# Mutational analysis of a nanobody designed against translation initiation factor IF-3

The target was bacterial translation initiation factor IF-3.

Target sequence: MSSDKYTRLNQSIKTPEVRLIGVEGENLGVVKIDDALEIAKEADLDLVEVTPNAKPPVCKVMNYGKFRFEQNKKAQQAKKKQKQQQVKEVKLRPSTEENDYQTKLTNLRRFITDGDKAKITIRFRGRELAHKELGMKQVDRIEKDLEDIAEVEQSPKFEGRQIVMVIAPKK

Starting nanobody (VHH) sequence, numbered sequentially along the chain: QLQLVESGGGLVQAGGSLRLSCTASGSTYAMGWFRQGPGKEREFVAYIIWRRDRTYYADSVKGRFTISRDNAKNTLYLQMNSLKSEDTAVYYCAAGRTPRRPFNVWGKGTRVTVSS

Predicted structure:
């Protein structure tokens, strides 16, 4: 189906016969349009023309509202994936102040929600290297704070003077 | 739980007849026959919407096969006349209790072989 505006359903289907497909994909044969409509009505569902160019047209018994909702959702997800397969970097310090942390978290949440991956880098400077546990606490906090929408793709690793972690949207 | 018991399959020469039966353990919304030939997909043969007494046939069997019922015994019959070699298949009875799942319970199948 390429366009919902042109999909015929229920009384808009004007052909005298249709090939009827049941809710679970059952081939119910070629039936008169009135019988197909009654079967859909008894199921409390819609009769939807899914292959209009077939002879006779193929129609399926389904919840059309739910079907259209799911198709729109898939189209939005495909657009995000196609547009924004990017990795966005967010940099922090081991001693990042709470207001700055929340700003960075808001950006991370936005990146993940938009379908992007995020590379979290915690950079140590000078005496901060004596307190590596502070950087690991920041990474642990980020993972916890974003666990509702993200999964860890690359576990935190100490690389020279920095910790790097990569997170991605949950599937 | 709905159960289906089939009988009536066998070997028959082309042009011959067979009668299949299927008994349901309880009432159904729809009941029917499907078949699967060697190397082929399962296909619809005939079915009835029980409450409406409405019968439907695949084009390949119209005029040769007749579906009928015995309400007192919850039994569906398929009378197969003028059998052809292409009718060789395992024939399955299928049924369901609701319009949303009209064929969600299946019998074990009965083999029909039509020899030339």
């Amino acid at each position: 189906m390429s366009s919902d505006k042109y999909t015929r359903l229920n009384q808009s289907i004007k052909t005298p016969e249709v090939r009827l497909i049941g809710v679970e994909g059952e081939n119910l044969g070629v039936v008169k349009i009135d019988d197909a409509l009654e079967i859909a009505k008894e199921a409390d569902l819609d009769l939807v023309e899914v292959t209009p160019n077939a002879k006779p047209p193929v129609c399926k018994v389904m919840n059309y509202g739910k079907f259209r909702f799911e198709q729109n959702k898939k189209a939005q997800q495909a657009k995000k994936k196609q547009k924004q397969q990017q990795v966005k970097e967010v940099k922090l310090r081991p001693s990042t102040e709470e207001n700055d942390y929340q700003t960075k978290l808001t950006n991370l949440r936005r990146f993940i929600t938009d379908g992007d991956k995020a590379k979290i880098t915690i950079r140590f400077r000078g005496r901060e290297l004596a307190h590596k546990e502070l950087g690991m606490k920041q990474v642990d906090r980020i993972e916890k704070d974003l666990e509702d929408i993200a999964e860890v793709e690359q576990s935190p690793k100490f690389e020279g003077r920095q910790i790097v972690m990569v997170i991605a949207p949950k599937k | 739980q709905l159960q289906l018991v089939e009988s009536g399959g066998g070997l028959v020469q082309a042009g011959g007849s067979l009668r299949l039966s299927c008994t349901a353990s309880g009432s159904t919304y729809a009941m029917g026959w499907f078949r699967q030939g060697p190397g082929k997909e399962r296909e619809f043969v005939a079915y009835i919407i029980w409450r409406r007494d409405r019968t439907y046939y695949a084009d390949s069997v119209k005029g040769r096969f007749t579906i009928s019922r015995d309400n007192a015994k919850n039994t569906l019959y398929l009378q197969m006349n003028s059998l052809k070699s292409e009718d060789t298949a395992v024939y399955y009875c299928a049924a369901g209790r609701t319009p949303r799942r009209p064929f969600n319970v299946w019998g074990k199948g009965t083999r029909v072989t039509v020899s030339s």

All structures described here, and every gain, loss or lack of change in binding, were estimated by computation and not measured.

## 1. R100I

R100, in the binder's CDR3 loop, lay against target A43 and L45 and hydrogen-bonded to the backbone of A43 and D44. Its mutation to isoleucine was predicted to be deleterious relative to the starting design. The mutant could not be placed reliably on the target. Isoleucine's side chain cannot donate hydrogen bonds, which may have mattered at this end of the target helix.

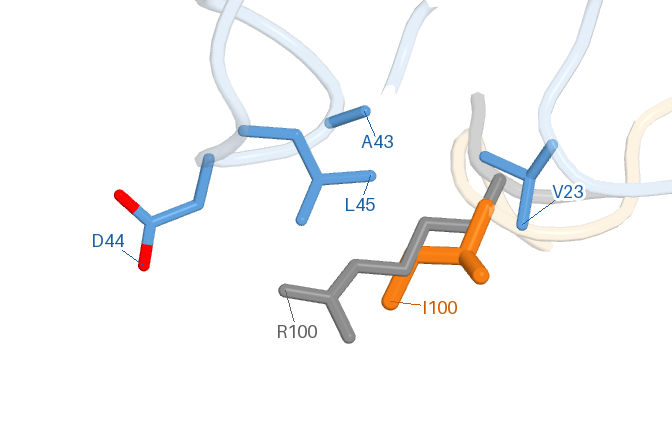
R100I beside target V23, A43, D44 and L45, with the old side chain in gray, the new one in orange and target residues in blue. Throughout, dashed lines are the polar contacts of just the one model drawn; the description keeps to bonds found in a majority of the models.

## 2. R52H

In CDR2, binder R52 rested against E38 and E42 of the target helix and formed salt bridges with both. With histidine in its place, computed binding was essentially unchanged, and the starting sequence remained the working design. H52 touched both glutamates without the salt bridges, while binder R54 settled against target D35. The two bridges therefore appeared dispensable, or their loss was offset.

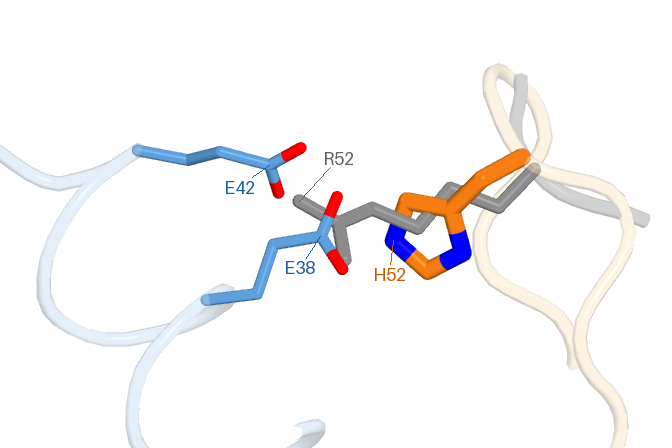
R52H with target E38 and E42.

## 3. P99A

P99A replaced a CDR3 proline that contacted target E42 and A43. The mutation was computed to be favorable and entered the working design. Alanine touched the same two residues, so the contacts did not explain the gain. Removing the proline ring may have let the loop adopt a less strained shape.

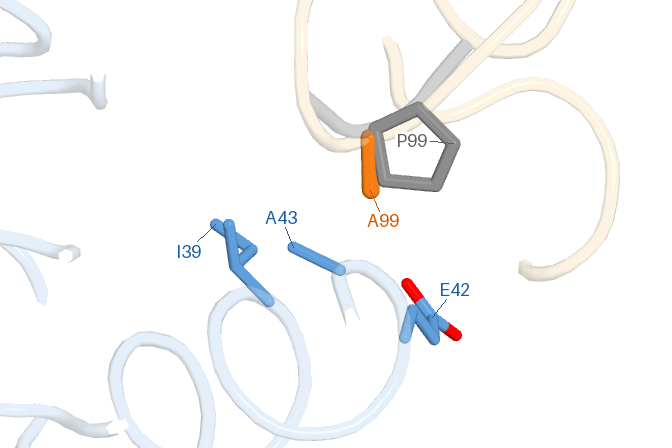
P99A with target I39, E42 and A43.

## 4. R54Y

Binder R54, which formed a salt bridge with target D35, was mutated to tyrosine. This design scored below the working design. Y54 found no lasting partner, although binder I49 gained contact with target I39, and binder R52 bridged to D35 and lay against E38. A bulky, neutral ring was probably a poor substitute for a side chain able to engage the aspartate.

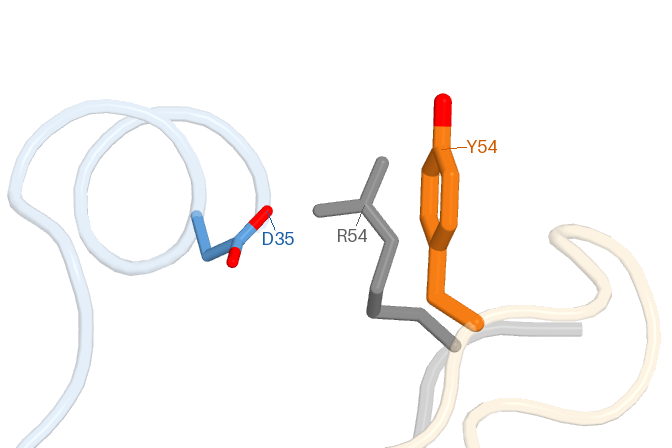
R54Y with target D35.

## 5. Y29F and R100F

Two binder residues became phenylalanine: Y29 in CDR1, which touched and hydrogen-bonded to target E42, and R100, which engaged target A43, D44 and L45. Computed binding went down sharply. F29 contacted target I39 and E42, and F100 contacted V23, A43 and L45, but the hydrogen bonds at both positions were gone. Binder R52 also moved its salt bridge from E42 to D35. Added nonpolar contact apparently did not repay the lost polar interactions, although this design alone could not apportion the cost.

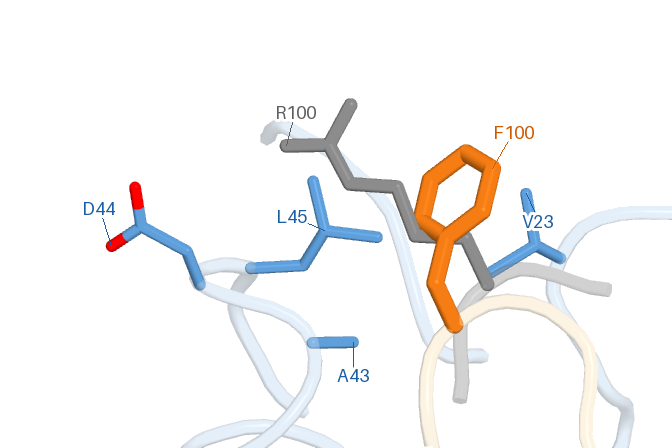
R100F with target V23, A43, D44 and L45.

## 6. Y29F

On its own, Y29F removed only the hydroxyl group of the tyrosine that hydrogen-bonded to target E42. The modelled interaction got weaker. The ring lay against target I39 and E42, binder I49 gained contacts with D35 and I39, and binder R52 again exchanged E42 for D35. The hydroxyl thus seemed useful in this background. Because the loss was smaller than in design 5, R100F had probably added a penalty there.

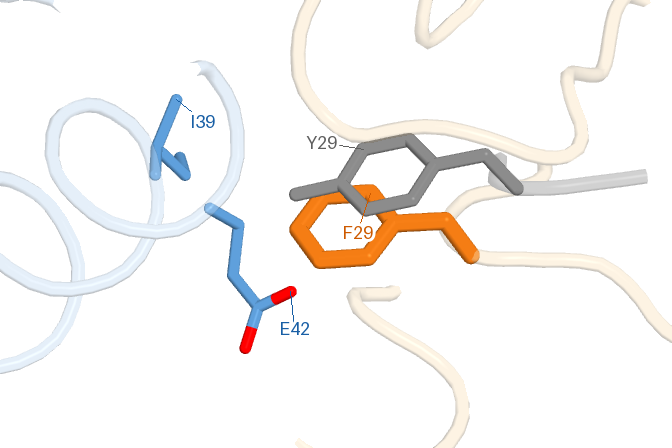
Y29F with target I39 and E42.

## 7. Y29D and R54G

Y29D and R54G altered the binder's hydrogen-bond partner for target E42 and its salt-bridge partner for target D35. The pair was computed to be strongly unfavorable, and no dependable bound arrangement emerged. Adding a negative charge and removing a positive one plausibly clashed with the acidic character of the helix, but neither mutation was tested alone.

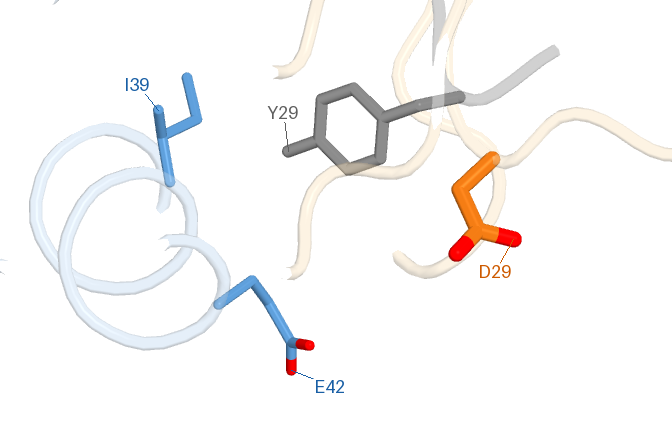
Y29D with target I39 and E42.

## 8. Y29R

Y29R put a positive charge where the binder's tyrosine had touched and hydrogen-bonded to target E42. The design scored far below the working design, and its position on the target was too uncertain to assign contacts. A complementary charge was evidently not enough, perhaps because a flexible arginine could not reproduce the fit of the flat ring.

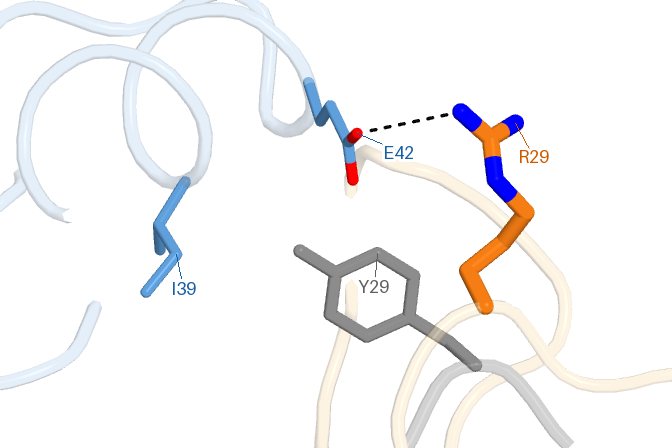
Y29R with target I39 and E42.

## 9. Y29R and Y47H

Y29R, at the position facing target E42, was next combined with Y47H. Binder Y47, just before CDR2, lay against L28 in a target strand and hydrogen-bonded to its backbone. Computed binding went down relative to the working design.

H47 preserved both interactions with L28, and R29 formed a salt bridge with E42. Binder R51 gained bridges to target E38 and E42, while binder R52 lost its bridge to E42. The penalty was milder than for Y29R alone, suggesting that histidine helped accommodate the arginine, though not showing that it would help by itself.

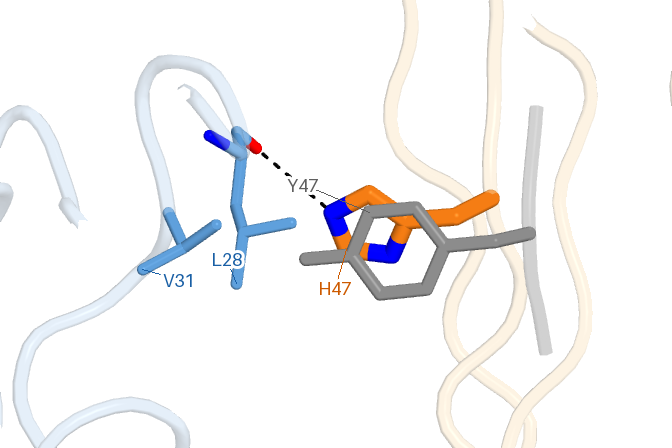
Y47H with target L28 and V31.

## 10. Y47R and Y56F

This design changed two binder tyrosines: Y47R at the contact with target L28, and Y56F at the contact with target V31 and D35. Together they were predicted to be highly deleterious. The complex could not be modelled with confidence, leaving the new contacts unknown. A charge beside the nonpolar L28, the loss of the Y56 hydroxyl, or both could have been responsible.

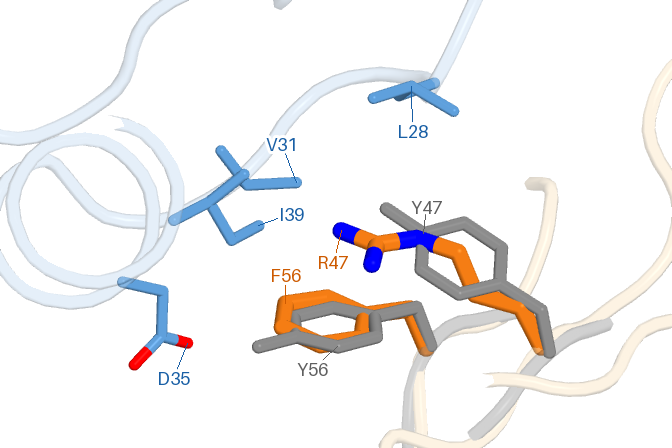
Y56F and Y47R with target L28, V31, D35 and I39, the variant superimposed on the earlier design's pose.

## 11. I49L and R54S

I49L changed a binder residue with no persistent hold on the target, and R54S shortened the side chain that bridged to target D35. Computed binding went up, and both mutations joined P99A in the working design.

L49 reached target D35 and I39, and S54 hydrogen-bonded to D35. Binder R52 moved against D35 and bridged to it instead of E42, while binder Y29 gained contact with I39 and lost its hydrogen bond to E42. Leucine may have filled space against the helix while serine and R52 kept D35 paired, but the two mutations could not be credited separately.

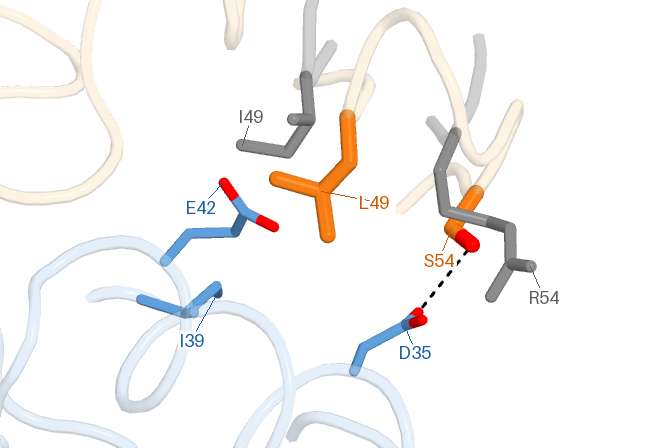
I49L and R54S with target D35, I39 and E42.

## 12. S54R and R101S

S54R restored arginine where serine hydrogen-bonded to target D35, and R101S replaced a CDR3 residue that touched and formed a salt bridge with E24 in a target loop. The modelled interaction became much weaker.

R54 regained its bridge to D35, but S101 made no stable contact. Binder Y29 recovered its hydrogen bond to E42, and binder R52 no longer lay closely against D35. Loss of the E24 bridge was a plausible cause, although reversing R54S may also have contributed.

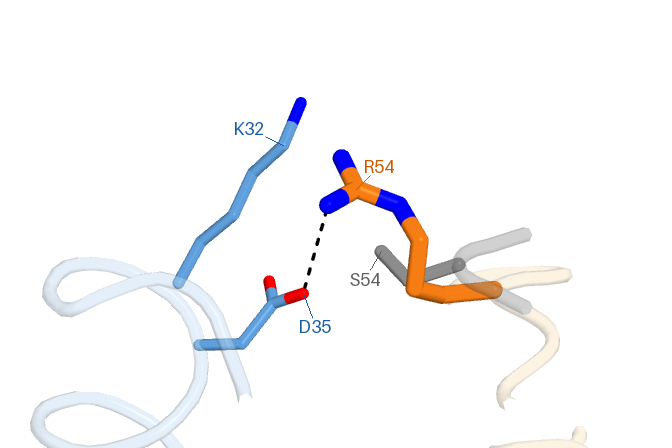
S54R with target K32 and D35.

## 13. Y47L and Y56F

Y47L was paired with Y56F. In the working design, binder Y47 touched target L28 and hydrogen-bonded to its backbone, while Y56 lay against target V31 and D35 and hydrogen-bonded to D35 and the K32 backbone. The double mutant was computed to be very unfavorable.

L47 still touched L28, and F56 contacted V31, D35 and I39, but neither kept its hydrogen bonds. Elsewhere, binder Y29, L49 and R52 lost some close contact with the helix, while Y29, R52 and R100 gained polar interactions. The result suggested that nonpolar contact could not stand in for at least one of the two tyrosines.

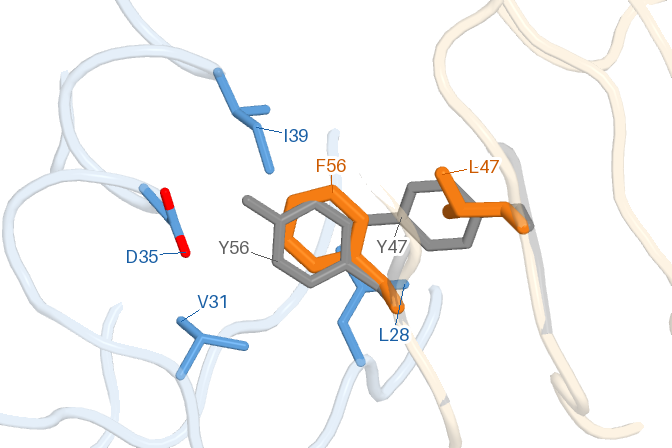
Y56F and Y47L with target L28, V31, D35 and I39, the old binder superimposed on the new pose.

## 14. R52K and R100F

R52K altered the binder arginine that bridged to target D35 and touched D35 and E38, and R100F altered the one resting on target A43 and L45. The combination scored below the working design. K52 formed salt bridges with both D35 and E38, and F100 added target V23 to its neighbors, so the contacts offered no obvious explanation. In line with designs 1 and 5, the cost may have come from losing arginine at position 100 near an acidic surface, though R52K was not isolated.

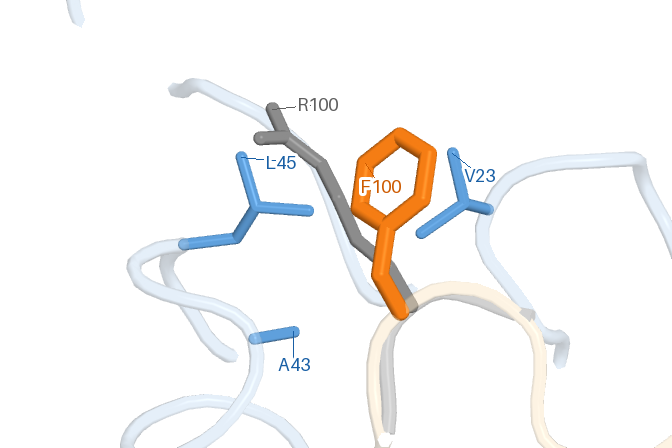
R100F with target V23, A43 and L45.

## 15. T55R and P102M

T55R and P102M changed two binder residues with little part in the interface: T55 had no regular target partner, and P102 only grazed target E26. The pair was predicted to be beneficial and was carried into the working design.

M102 lay against both L28 in the target strand and I39 in the helix. R55 remained without a consistent contact, and binder R52 eased away from D35 while keeping its salt bridge. Methionine's reach across two hydrophobic residues was the likeliest explanation, although removal of the proline or the added charge at position 55 could also have helped.

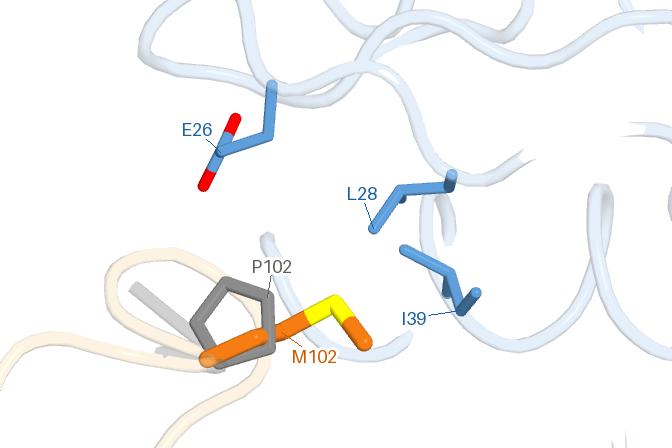
P102M with target E26, L28 and I39.

## 16. Y47V

Y47V placed a short, branched side chain where the binder's tyrosine touched target L28 and hydrogen-bonded to its backbone. Computed binding went down, and the mutation was not kept. Valine made only marginal contact with L28, and a new salt bridge between binder D59 and target R19 did not make up the difference. The position seemed to need both reach and a hydrogen-bonding group.

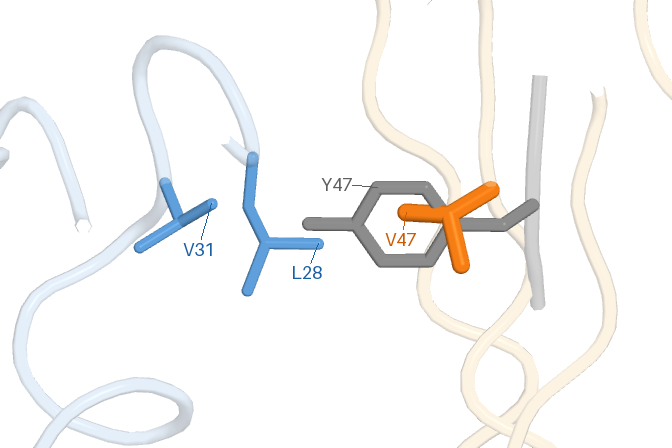
Y47V with target L28 and V31.

## The final design and the preferences of the target

Design 15 was the best overall and scored far above the starting nanobody. It carried I49L, R54S, T55R, P99A and P102M, and its interface was predicted with confidence.

Final sequence: QLQLVESGGGLVQAGGSLRLSCTASGSTYAMGWFRQGPGKEREFVAYILWRRDSRYYADSVKGRFTISRDNAKNTLYLQMNSLKSEDTAVYYCAAGRTARRMFNVWGKGTRVTVSS

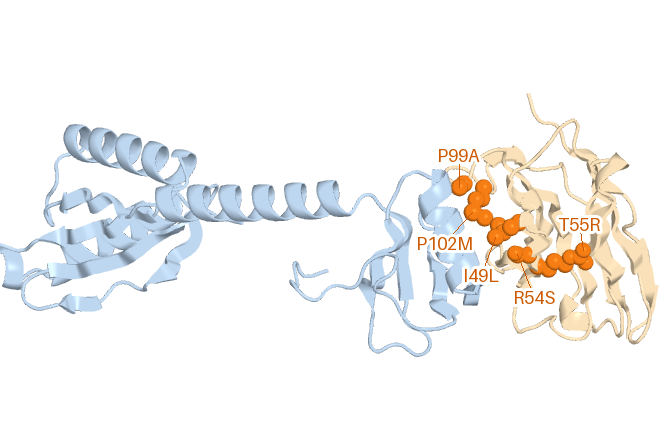
The whole final complex, with the target in pale blue, the binder in pale orange and side chains that differ from the start as orange spheres.

The predictions favored a binder that covered the target's hydrophobic L28 and I39 while supplying polar partners to the nearby backbone and acidic side chains. In the final model, binder F44, Y47, M102 and F103 gathered around L28, and binder Y29, L49, A99 and M102 met I39. Alanine was preferred to proline at position 99. Leucine at 49 and methionine at 102 belonged to favorable pairs, while F44 and F103 were never varied.

On the polar side, the favored binder surrounded target D35 with R52, S54 and Y56, set R100 against target A43 and L45, and paired R101 with target E24. Position 52 tolerated histidine in the starting background, and position 54 accepted serine alongside L49. Tyrosine remained the preferred residue at binder positions 29, 47 and 56, with the last two hydrogen-bonding to the target backbone, although Y56 was only ever changed together with Y47.

The predictions argued against replacing those tyrosines with nonpolar or charged residues, placing tyrosine at 54 or a hydrophobic residue at 100, and, less certainly, removing R101. Positive charge alone did not ensure better computed binding to this acidic site. The favored pattern was added hydrophobic contact from underused positions, with the polar links to target D35, E24 and the strand backbone kept intact.